# Fitting a minibinder to the helices of LOB domain-containing protein 25

How do you cover a greasy surface that has charged and polar groups scattered through it? Burying hydrocarbon is generally favorable, but burying a charge without a partner is costly. That is the problem posed by this largely helical site on LOB domain-containing protein 25 from Arabidopsis thaliana. Every structure and binding outcome here is a computed prediction, and none has been measured.

The target: MPKRETKKIKPSQEVIKEGPFLVAIHLKGIYMSNYTNSPCAACKFLRRKCTSDCVFAPYFPPEEPTKFANVHRIFGASNVSKILHEVAPHQREDAVNSLAYEAEARLKDPVYGCVGAISVLQRQVLRLQRELEETNADLMRYAGCLGGETTSAYGGRRG

The starting minibinder: SVLKTISEILSILKDFMEGKISPDEALEQGDEKEEELLKEDPNMKEVARLFKAPFWIPRILQILQ

The two are predicted to dock like this:
């Protein structure tokens, strides 16, 4: 082990310093190398060796640990593995991301899942469509009334 | 426009939820609309992913039976 009369990171803008900080950067470098060569988020979570043919590795990068944790909680690792093996390779990313979204949605809304989130978005789209229609109608009325009326809505509030 | 493309995606979702199209038809149509949406605004990838998620669920459940 390097000499570690360690002291914490000095100013946040400096990541390379002598002594304990250089040791921490070196250990992080070793950890990052092992991390990128070894465990995806799924294997890290499951505490198992991540092999070169790990079915999870392409879709659960170690930088996104919550993605796998959510999917594991809702569906379980064996079910995710089964889905990945049954789905054609070119569709696997979409399937996994749909699983991840459904899992996260169910944790927030156990009854409705992603259907609940989509219903909220549908209402927002309908609202935006109505606003667009109202704005267009106002523009048509304004174009027909050009030179007729003036409305001063903002002048009286500044002062 | 982005709003028009989103409305078309929601129409696909409505047809899917009503049983008028199959999950495979919904995925195919959803992929086409995703391409259109991303041409209009590349930052809409997460929105497109959200809208396609329900189309995957029946296939996933069939696999898990």
């Amino acid at each position: 082990m390097p000499k570690r009369e360690t002291k914490k990171i000095k100013p946040s803008q400096e990541v390379i310093k002598e002594g304990p900080f250089l040791v921490a950067i070196h250990l992080k470098g070793i950890y990052m190398s092992n991390y990128t060569n070894s465990p995806c988020a799924a294997c890290k979570f499951l505490r198992r060796k991540c092999t070169s043919d790990c079915v999870f590795a392409p879709y659960f990068p170690p930088e996104e640990p919550t993605k796998f944790a959510n999917v594991h909680r809702i569906f379980g690792a064996s079910n995710v593995s089964k889905i990945l093996h049954e789905v054609a390779p070119h569709q696997r990313e979409d399937a996994v991301n749909s699983l991840a979204y459904e899992a996260e949605a169910r944790l927030k809304d156990p009854v409705y899942g992603c259907v609940g989130a989509i219903s909220v978005l549908q209402r927002q789209v309908l609202r935006l469509q109505r606003e667009l229609e109202e704005t267009n109608a106002d523009l048509m009325r304004y174009a027909g009334c050009l030179g007729g009326e003036t409305t001063s809505a903002y002048g009286g509030r500044r002062g | 426009s982005v709003l028009k493309t989103i409305s078309e995606i929601l129409s696909i979702l409505k047809d899917f939820m009503e049983g008028k199209i199959s999950p495979d038809e919904a995925l195919e149509q959803g992929d086409e609309k995703e391409e259109e949406l991303l041409k209009e605004d590349p930052n809409m990838k997460e929105v497109a992913r959200l809208f396609k998620a329900p189309f995957w669920i029946p296939r996933i459940l069939q696999i898990l039976q």

The binder has 65 residues, so every residue numbered higher belongs to the target. Its first helix lies along the target from Val115 to Leu132, while its third reaches from Leu121 across Tyr101 to Ile83. A script chooses the edits, applying each set to the best design so far, the incumbent.

## The middle of the third helix

The first candidate carries D24E, E34M and I57M. Of the old residues, only Ile57 has a steady partner, the target's Glu102. Modeling suggests that the binder retains about the same affinity, and the starting design stays. Met57 reaches further, adding Phe75 and Cys114, but the binder's Ser7 loses its hydrogen bond to Gln129, so gains and losses may cancel.

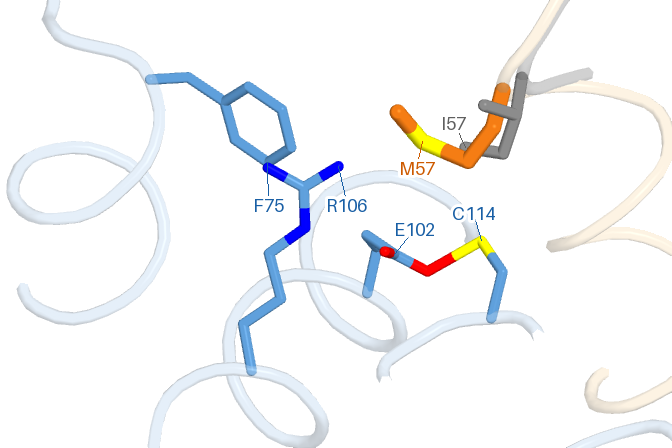
I57M, with the old side chain in gray, the new one in orange, and target residues Phe75, Glu102, Arg106 and Cys114 in blue. These views use one predicted model apiece and draw its polar contacts as dashes; the text goes by what most predictions agree on, which may be fewer bonds.

Next come S7D, W56H and I63H. Ser7 hydrogen-bonds to Gln129, Trp56 spreads over Val87, Gln91, Asp94, Ala95 and Ser98, and Ile63 rests against Lys82, Ile83 and Glu86. It would seem that these edits leave predicted affinity far lower. The binder can no longer be placed reliably, so its contacts are uncertain. Making three interface positions more polar at once may be too much.

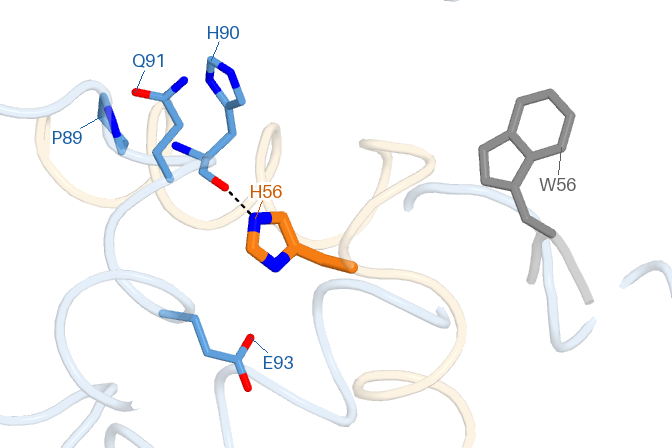
W56H near target Pro89, His90, Gln91 and Glu93, with the old binder overlaid on the new pose.

Another candidate combines Q29R, P54A and I57M. Gln29 has no steady partner, Pro54 sits against Cys114 and Ile118, and Ile57 meets Glu102. Compared with the incumbent, this set is predicted to enhance affinity greatly, and all three edits carry forward. Ala54 keeps Ile118, Met57 adds Phe75, and the binder's Leu50 picks up Cys114. Proline lacks the backbone hydrogen that helices use for bonding, so alanine may steady this stretch. Since I57M brought no net gain in its earlier company, it probably does not act alone.

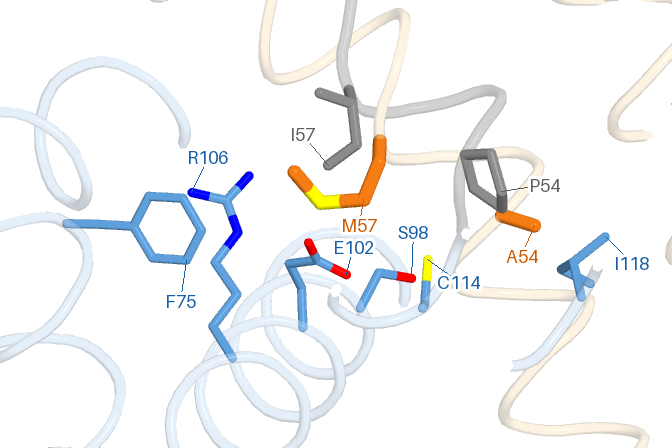
I57M and P54A among target Phe75, Ser98, Glu102, Cys114 and Ile118.

## Along the edges of the third helix

E34I and F55A change residues with no lasting target contact, while L61Q changes one that grazes Arg106. In the model, these edits leave binding essentially as is, and they are not kept. Gln61 still only brushes Arg106, suggesting that the interface asks little of these side chains.

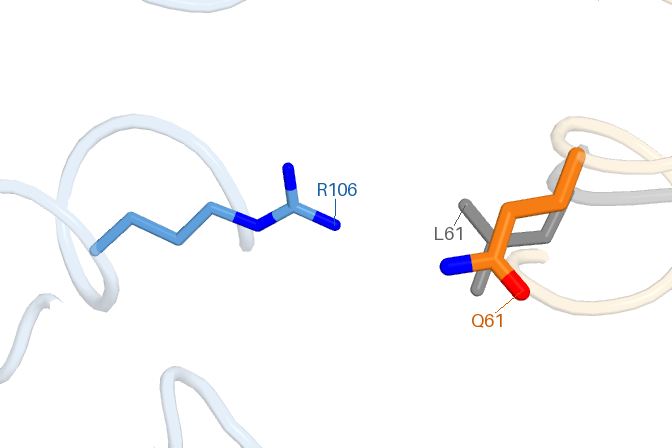
L61Q beside target Arg106.

W56A removes the broad ring lying between Val87 and Ser98, while R59Y and L61Y replace residues that skim Gln91 and Arg106, respectively. Modeling suggests that affinity holds about level, so the incumbent stays. Ala56 hardly reaches Ser98 and Tyr59 finds no partner, but Tyr61 leans on Phe75 and hydrogen-bonds to Glu102 and Arg106. Either that compensates for the missing tryptophan, or Trp56 matters less than its footprint implies.

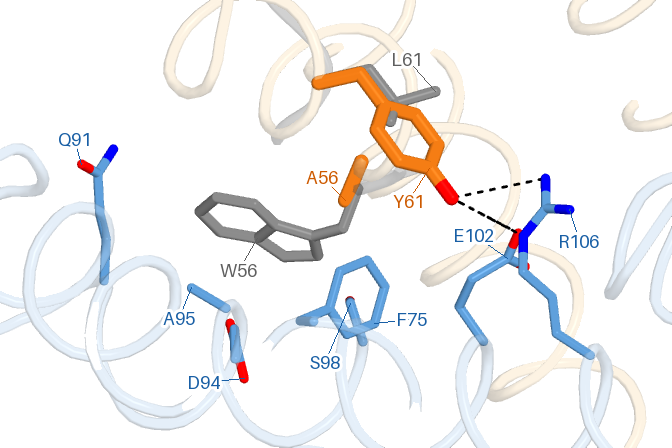
W56A and L61Y with target Phe75, Gln91, Asp94, Ser98, Glu102 and Arg106.

The next candidate has F16Y, R49K and P58A. Only Arg49 touches the target, at Tyr101. These edits appear to leave predicted affinity where it was, and are set aside. Lys49 also lies against Tyr101, plausibly because both basic side chains offer the ring a long hydrocarbon stem.

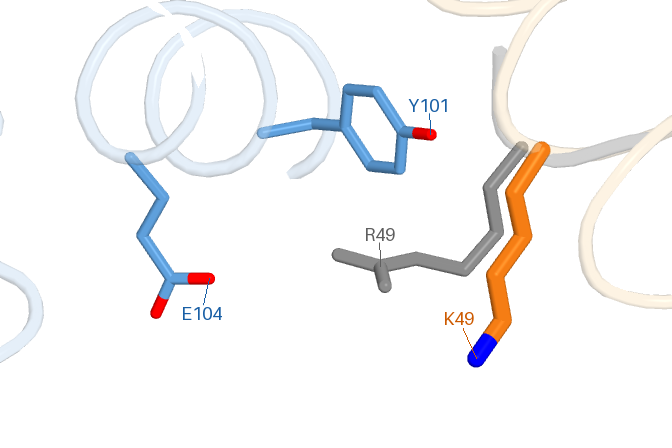
R49K with target Tyr101 and Glu104.

## The target's surface from Tyr101 to Leu132

L3M alters a leucine touching Val125, Leu128, Gln129 and Leu132. With it, L13V shortens a side chain on Ile118, and A53S adds a hydroxyl beside Ser98 and Tyr101. Together they weaken modeled binding sharply. Met3 keeps only Val125 and Leu128, and Val13 falls short of the target. Ser53 gains a hydrogen bond to the backbone of Ser98, which may not repay the cost of burying a hydroxyl and thinning the first helix's hydrophobic contact.

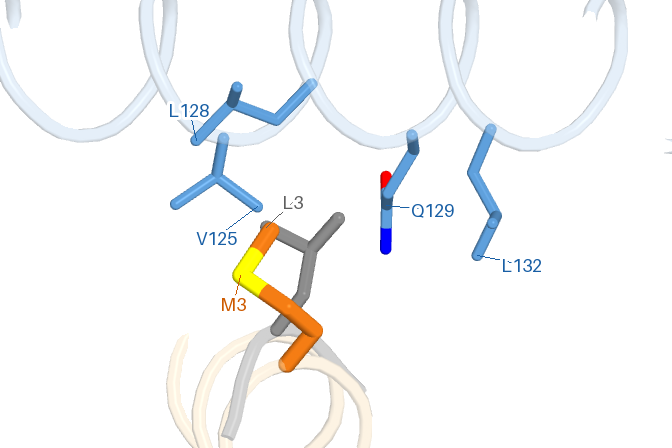
L3M facing target Val125, Leu128, Gln129 and Leu132.

Now consider L50K, K52R and A53L. Leu50 nestles among Tyr101, Cys114, Ala117 and Ile118, Lys52 forms a salt bridge with Asp94, and Ala53 faces Ser98 and Tyr101. Modeling suggests that the binder loses affinity. Arg52 and Leu53 keep their partners, but the binder shifts, and Lys50 pairs with Glu131 close to the like-charged Arg127. A charge probably suits the leucine's nonpolar niche poorly, and extra bulk at position 53 could contribute to the move.

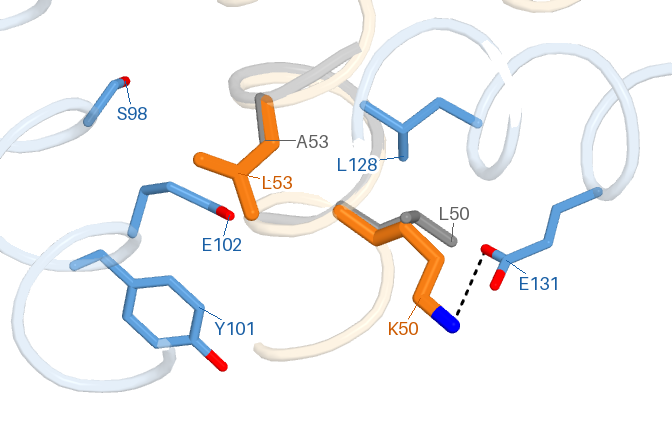
L50K and A53L with target Ser98, Tyr101, Leu128 and Glu131, the old binder overlaid on the new pose.

L10Q, L61W and I63M span the interface. Leu10 touches Gln122 and Val125, Leu61 grazes Arg106, and Ile63 contacts Lys82, Ile83 and Glu86. It would seem that computed affinity ends up about where it was, and the incumbent remains. Gln10 makes only glancing contacts, whereas Trp61 finds Phe75, and Met63 reaches Val87 while keeping the backbone hydrogen bond to Lys82. Better packing at one end may offset looser packing at the other.

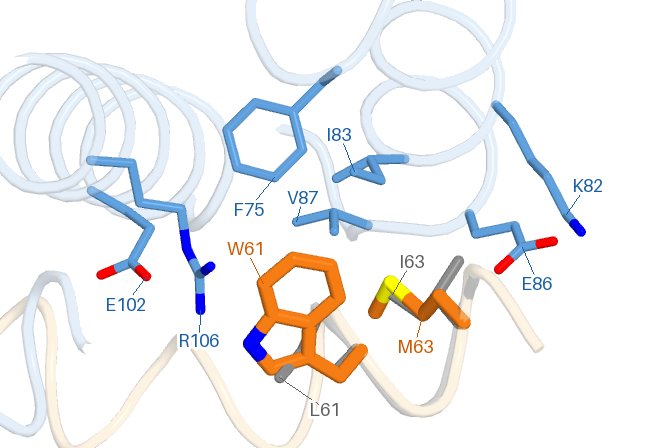
I63M and L61W with target Phe75, Lys82, Ile83, Glu86 and Val87.

## The binder's periphery and the contact with Leu121

E28R, K39R and P58V all change residues without a steady target partner. Against the incumbent, they are predicted to enhance affinity slightly, and they carry forward. The new side chains also stay off the target, though the binder's Met57 now touches Ser98 and Leu99. The contacts offer no clear explanation; removing another helical proline or changing the overall charge might help.

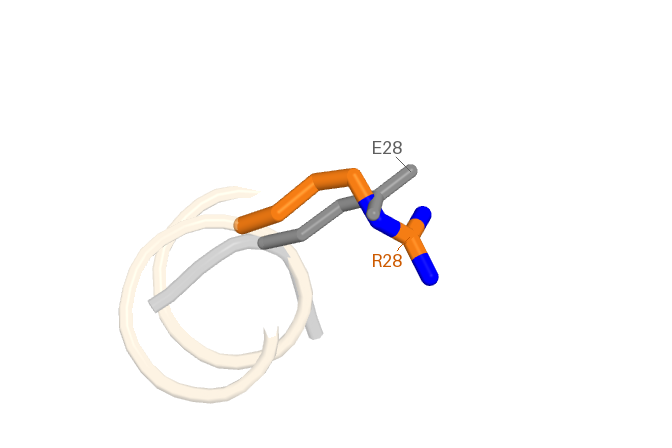
E28R, with no target residue near enough to draw.

The following candidate brings E34I, K45E and F51V. Glu34 and Lys45 make no regular contact, while Phe51 lies on Ile118 and Leu121. The trio leaves predicted binding much as is, and is not adopted. Val51 still reaches Leu121. The binder's Leu50 loses Cys114, Ala117 and Ile118 while its Leu3 and Leu10 gain hydrophobic contacts, perhaps an even trade.

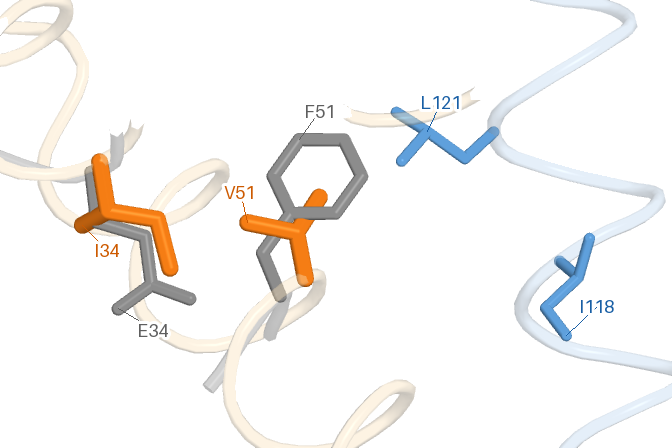
F51V and E34I, with target Ile118 and Leu121.

F51V returns with I9L and L61Q, again removing the ring from Ile118 and Leu121. Neither Ile9 nor Leu61 has a steady partner in this incumbent. Modeling suggests that the binder gains a little affinity, making this the new incumbent. Val51 only brushes the target and the other two stay clear, but the binder's Leu10 now meets Leu121 and its Lys52 settles against Asp94. Given the previous result, subtle repacking seems likelier than any special virtue of valine.

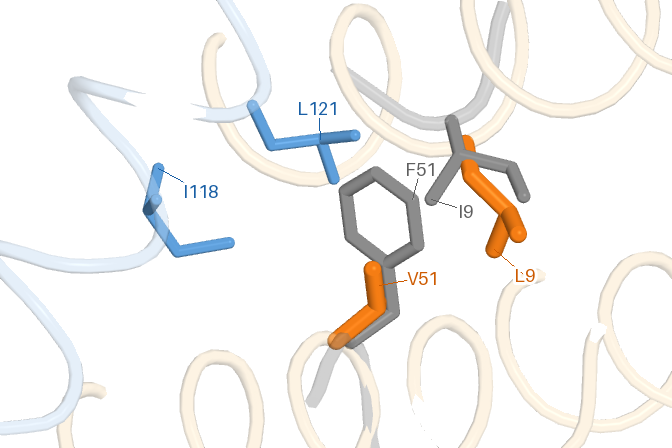
F51V and I9L, with target Ile118 and Leu121.

## The third helix across Tyr101, Ile118 and Phe75

Next are R49K, L50Q and M57I. Arg49 rests on Asn97 and Tyr101 and hydrogen-bonds to the Asn97 backbone. Leu50 covers Cys114, Ala117 and Ile118, and Met57 spans Phe75, Ser98, Leu99 and Glu102. These edits appear to leave predicted affinity lower. Lys49 and Gln50 touch only Tyr101, and Ile57 only Glu102. Uncovering two hydrophobic patches is the likely cost, as R49K was tolerated earlier.

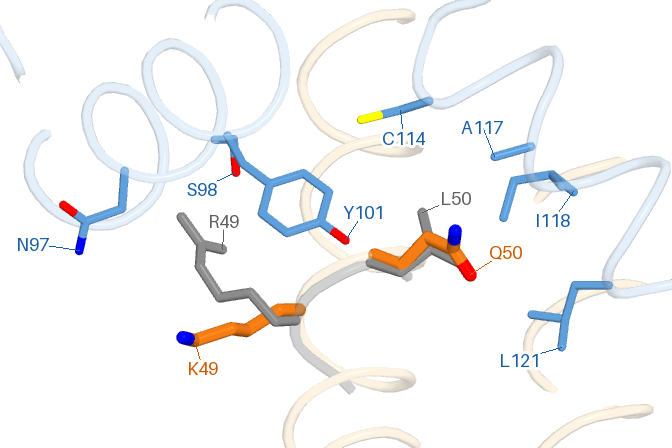
L50Q and R49K with target Asn97, Tyr101, Cys114, Ala117 and Ile118.

R49K and L50E revisit the same contacts around Asn97 and Ile118, while V51F restores a ring where valine skims Ile118 and Leu121. Relative to the incumbent, the set is predicted to reduce affinity greatly. Lys49 loses touch with the target, Glu50 moves to Leu121 and hydrogen-bonds to Gln124, and Phe51 lies on Leu121 and Val125. The binder's Ile6 and Leu10 both lose Leu121. As with lysine, a charge at position 50 probably resists burial and disturbs its neighbors.

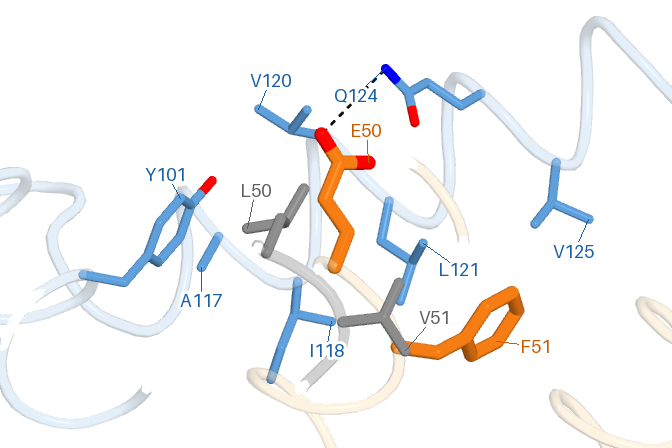
L50E and V51F with target Ala117, Ile118, Leu121, Gln124 and Val125.

R49S, A54M and I60R replace the arginine on Asn97 and Tyr101, the alanine on Ile118, and the isoleucine on Ile83 and Leu99. The combination leaves modeled binding about as is, and the incumbent stays. Ser49 keeps Tyr101 and Met54 adds Cys114. Arg60 lies along Phe75 and Ile83 and forms a salt bridge with Glu102, albeit near Arg106. This charge may be tolerated because it finds a partner while its stem still covers nonpolar surface.

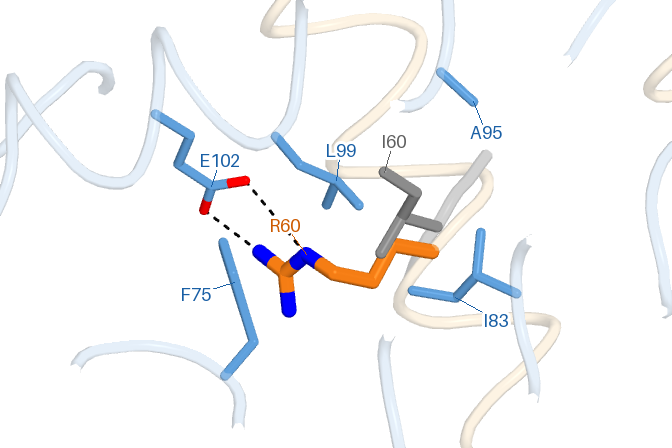
I60R among target Phe75, Ile83, Ala95, Leu99 and Glu102.

In the candidate with M44A, R49K and R59Y, the old Met44 sits in a loop off the interface, Arg49 engages Asn97 and Tyr101, and Arg59 grazes Glu86. Modeling suggests that the binder retains its affinity, and the edits are dropped. Ala44 makes no contact, Lys49 keeps only Tyr101, and Tyr59 skims Glu86 and Val87. The hydrogen bond to Asn97 therefore looks dispensable.

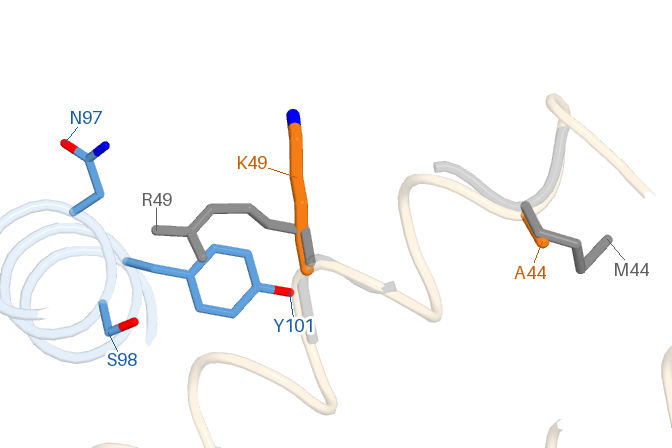
R49K and M44A, with target Asn97, Ser98 and Tyr101.

R28E reverses a charge away from the target, L50Q replaces the leucine on Cys114, Ala117 and Ile118, and A53S alters the alanine on Tyr101. It would seem that computed affinity comes out lower. Ser53 stays on Tyr101, and Gln50 again trades the hydrophobic patch for that ring. The repetition points toward position 50, although the other two edits may share the cost.

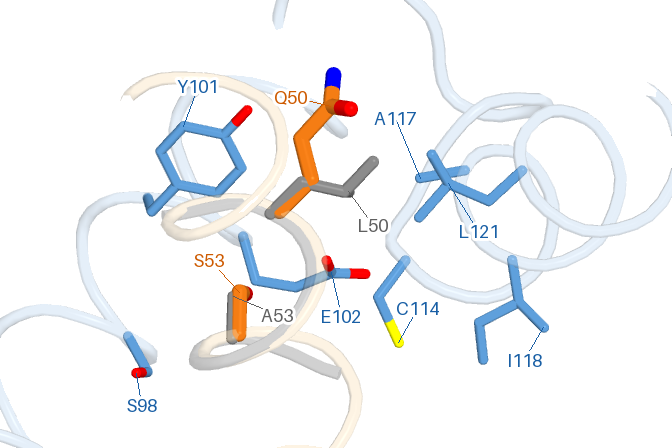
L50Q and A53S with target Ser98, Tyr101, Cys114, Ala117 and Ile118.

K45E and F55M change residues lacking steady contacts, and V51L lengthens the valine that brushes Ile118 and Leu121. This candidate is predicted to preserve affinity, and it does not displace the incumbent. Leu51 settles on Leu121 while the binder's Leu10 loses it, so one leucine may simply stand in for another.

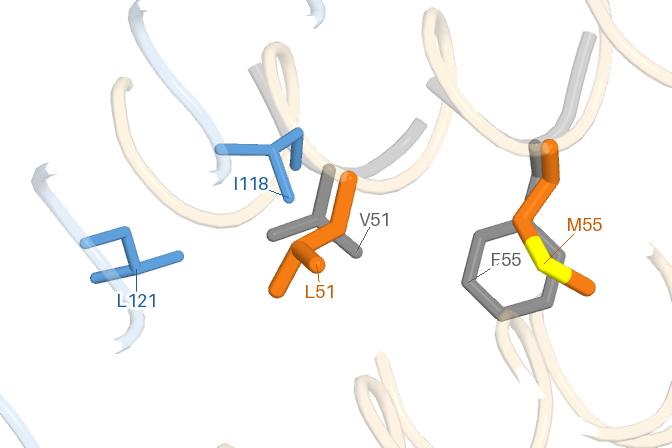
V51L and F55M, with target Ile118 and Leu121.

## The whole interface

The best design overall carries I9L, E28R, Q29R, K39R, F51V, P54A, I57M, P58V and L61Q. Its interface is modeled with confidence, and it is predicted to bind far better than the starting design.

Its sequence: SVLKTISELLSILKDFMEGKISPDEALRRGDEKEEELLREDPNMKEVARLVKAAFWMVRIQQILQ

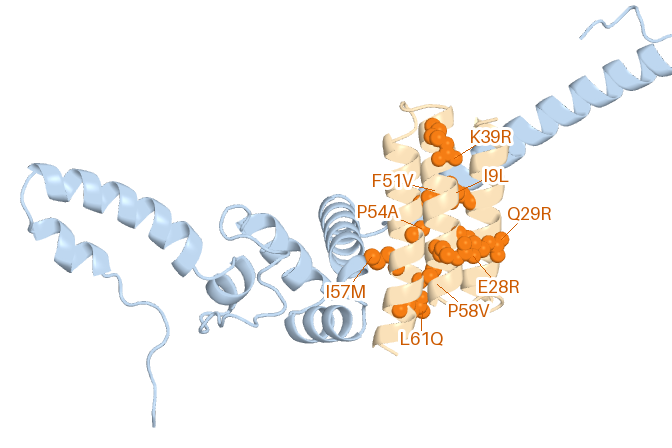
The final complex, with the target in pale blue, the binder in pale orange, and side chains that differ from the start as orange spheres.

The predictions favor hydrophobic coverage from two binder helices. The clearest preference is for a nonpolar side chain at binder position 50, where leucine covers the target's Cys114, Ala117 and Ile118. Every candidate with lysine, glutamate or glutamine there fares worse, though none tests that edit alone. On the first helix, aliphatic Leu3, Ile6, Leu10 and Leu13 continue the coverage from Ile118 to Gln129.

Along the third helix, the predictions favor alanine at 53, residues other than proline at 54 and perhaps 58, and a flexible methionine at 57 reaching Phe75 and Leu99, all inferred from combined edits. Lys52 supplies a positive partner for Asp94, while Trp56, Ile60, Ile63 and Leu64 cover the surface around Ala95 and Ile83. That end appears more forgiving, accepting a lost ring or a paired charge when new contacts form nearby, and binder positions 49, 51 and 61 also admit several side chains.

What the predictions discourage is polarity at position 50, a hydroxyl or extra bulk at 53, and making several interface residues more polar at once. On this target, a new hydrogen bond or salt bridge is not expected to make up for uncovering the hydrophobic patch around Ile118.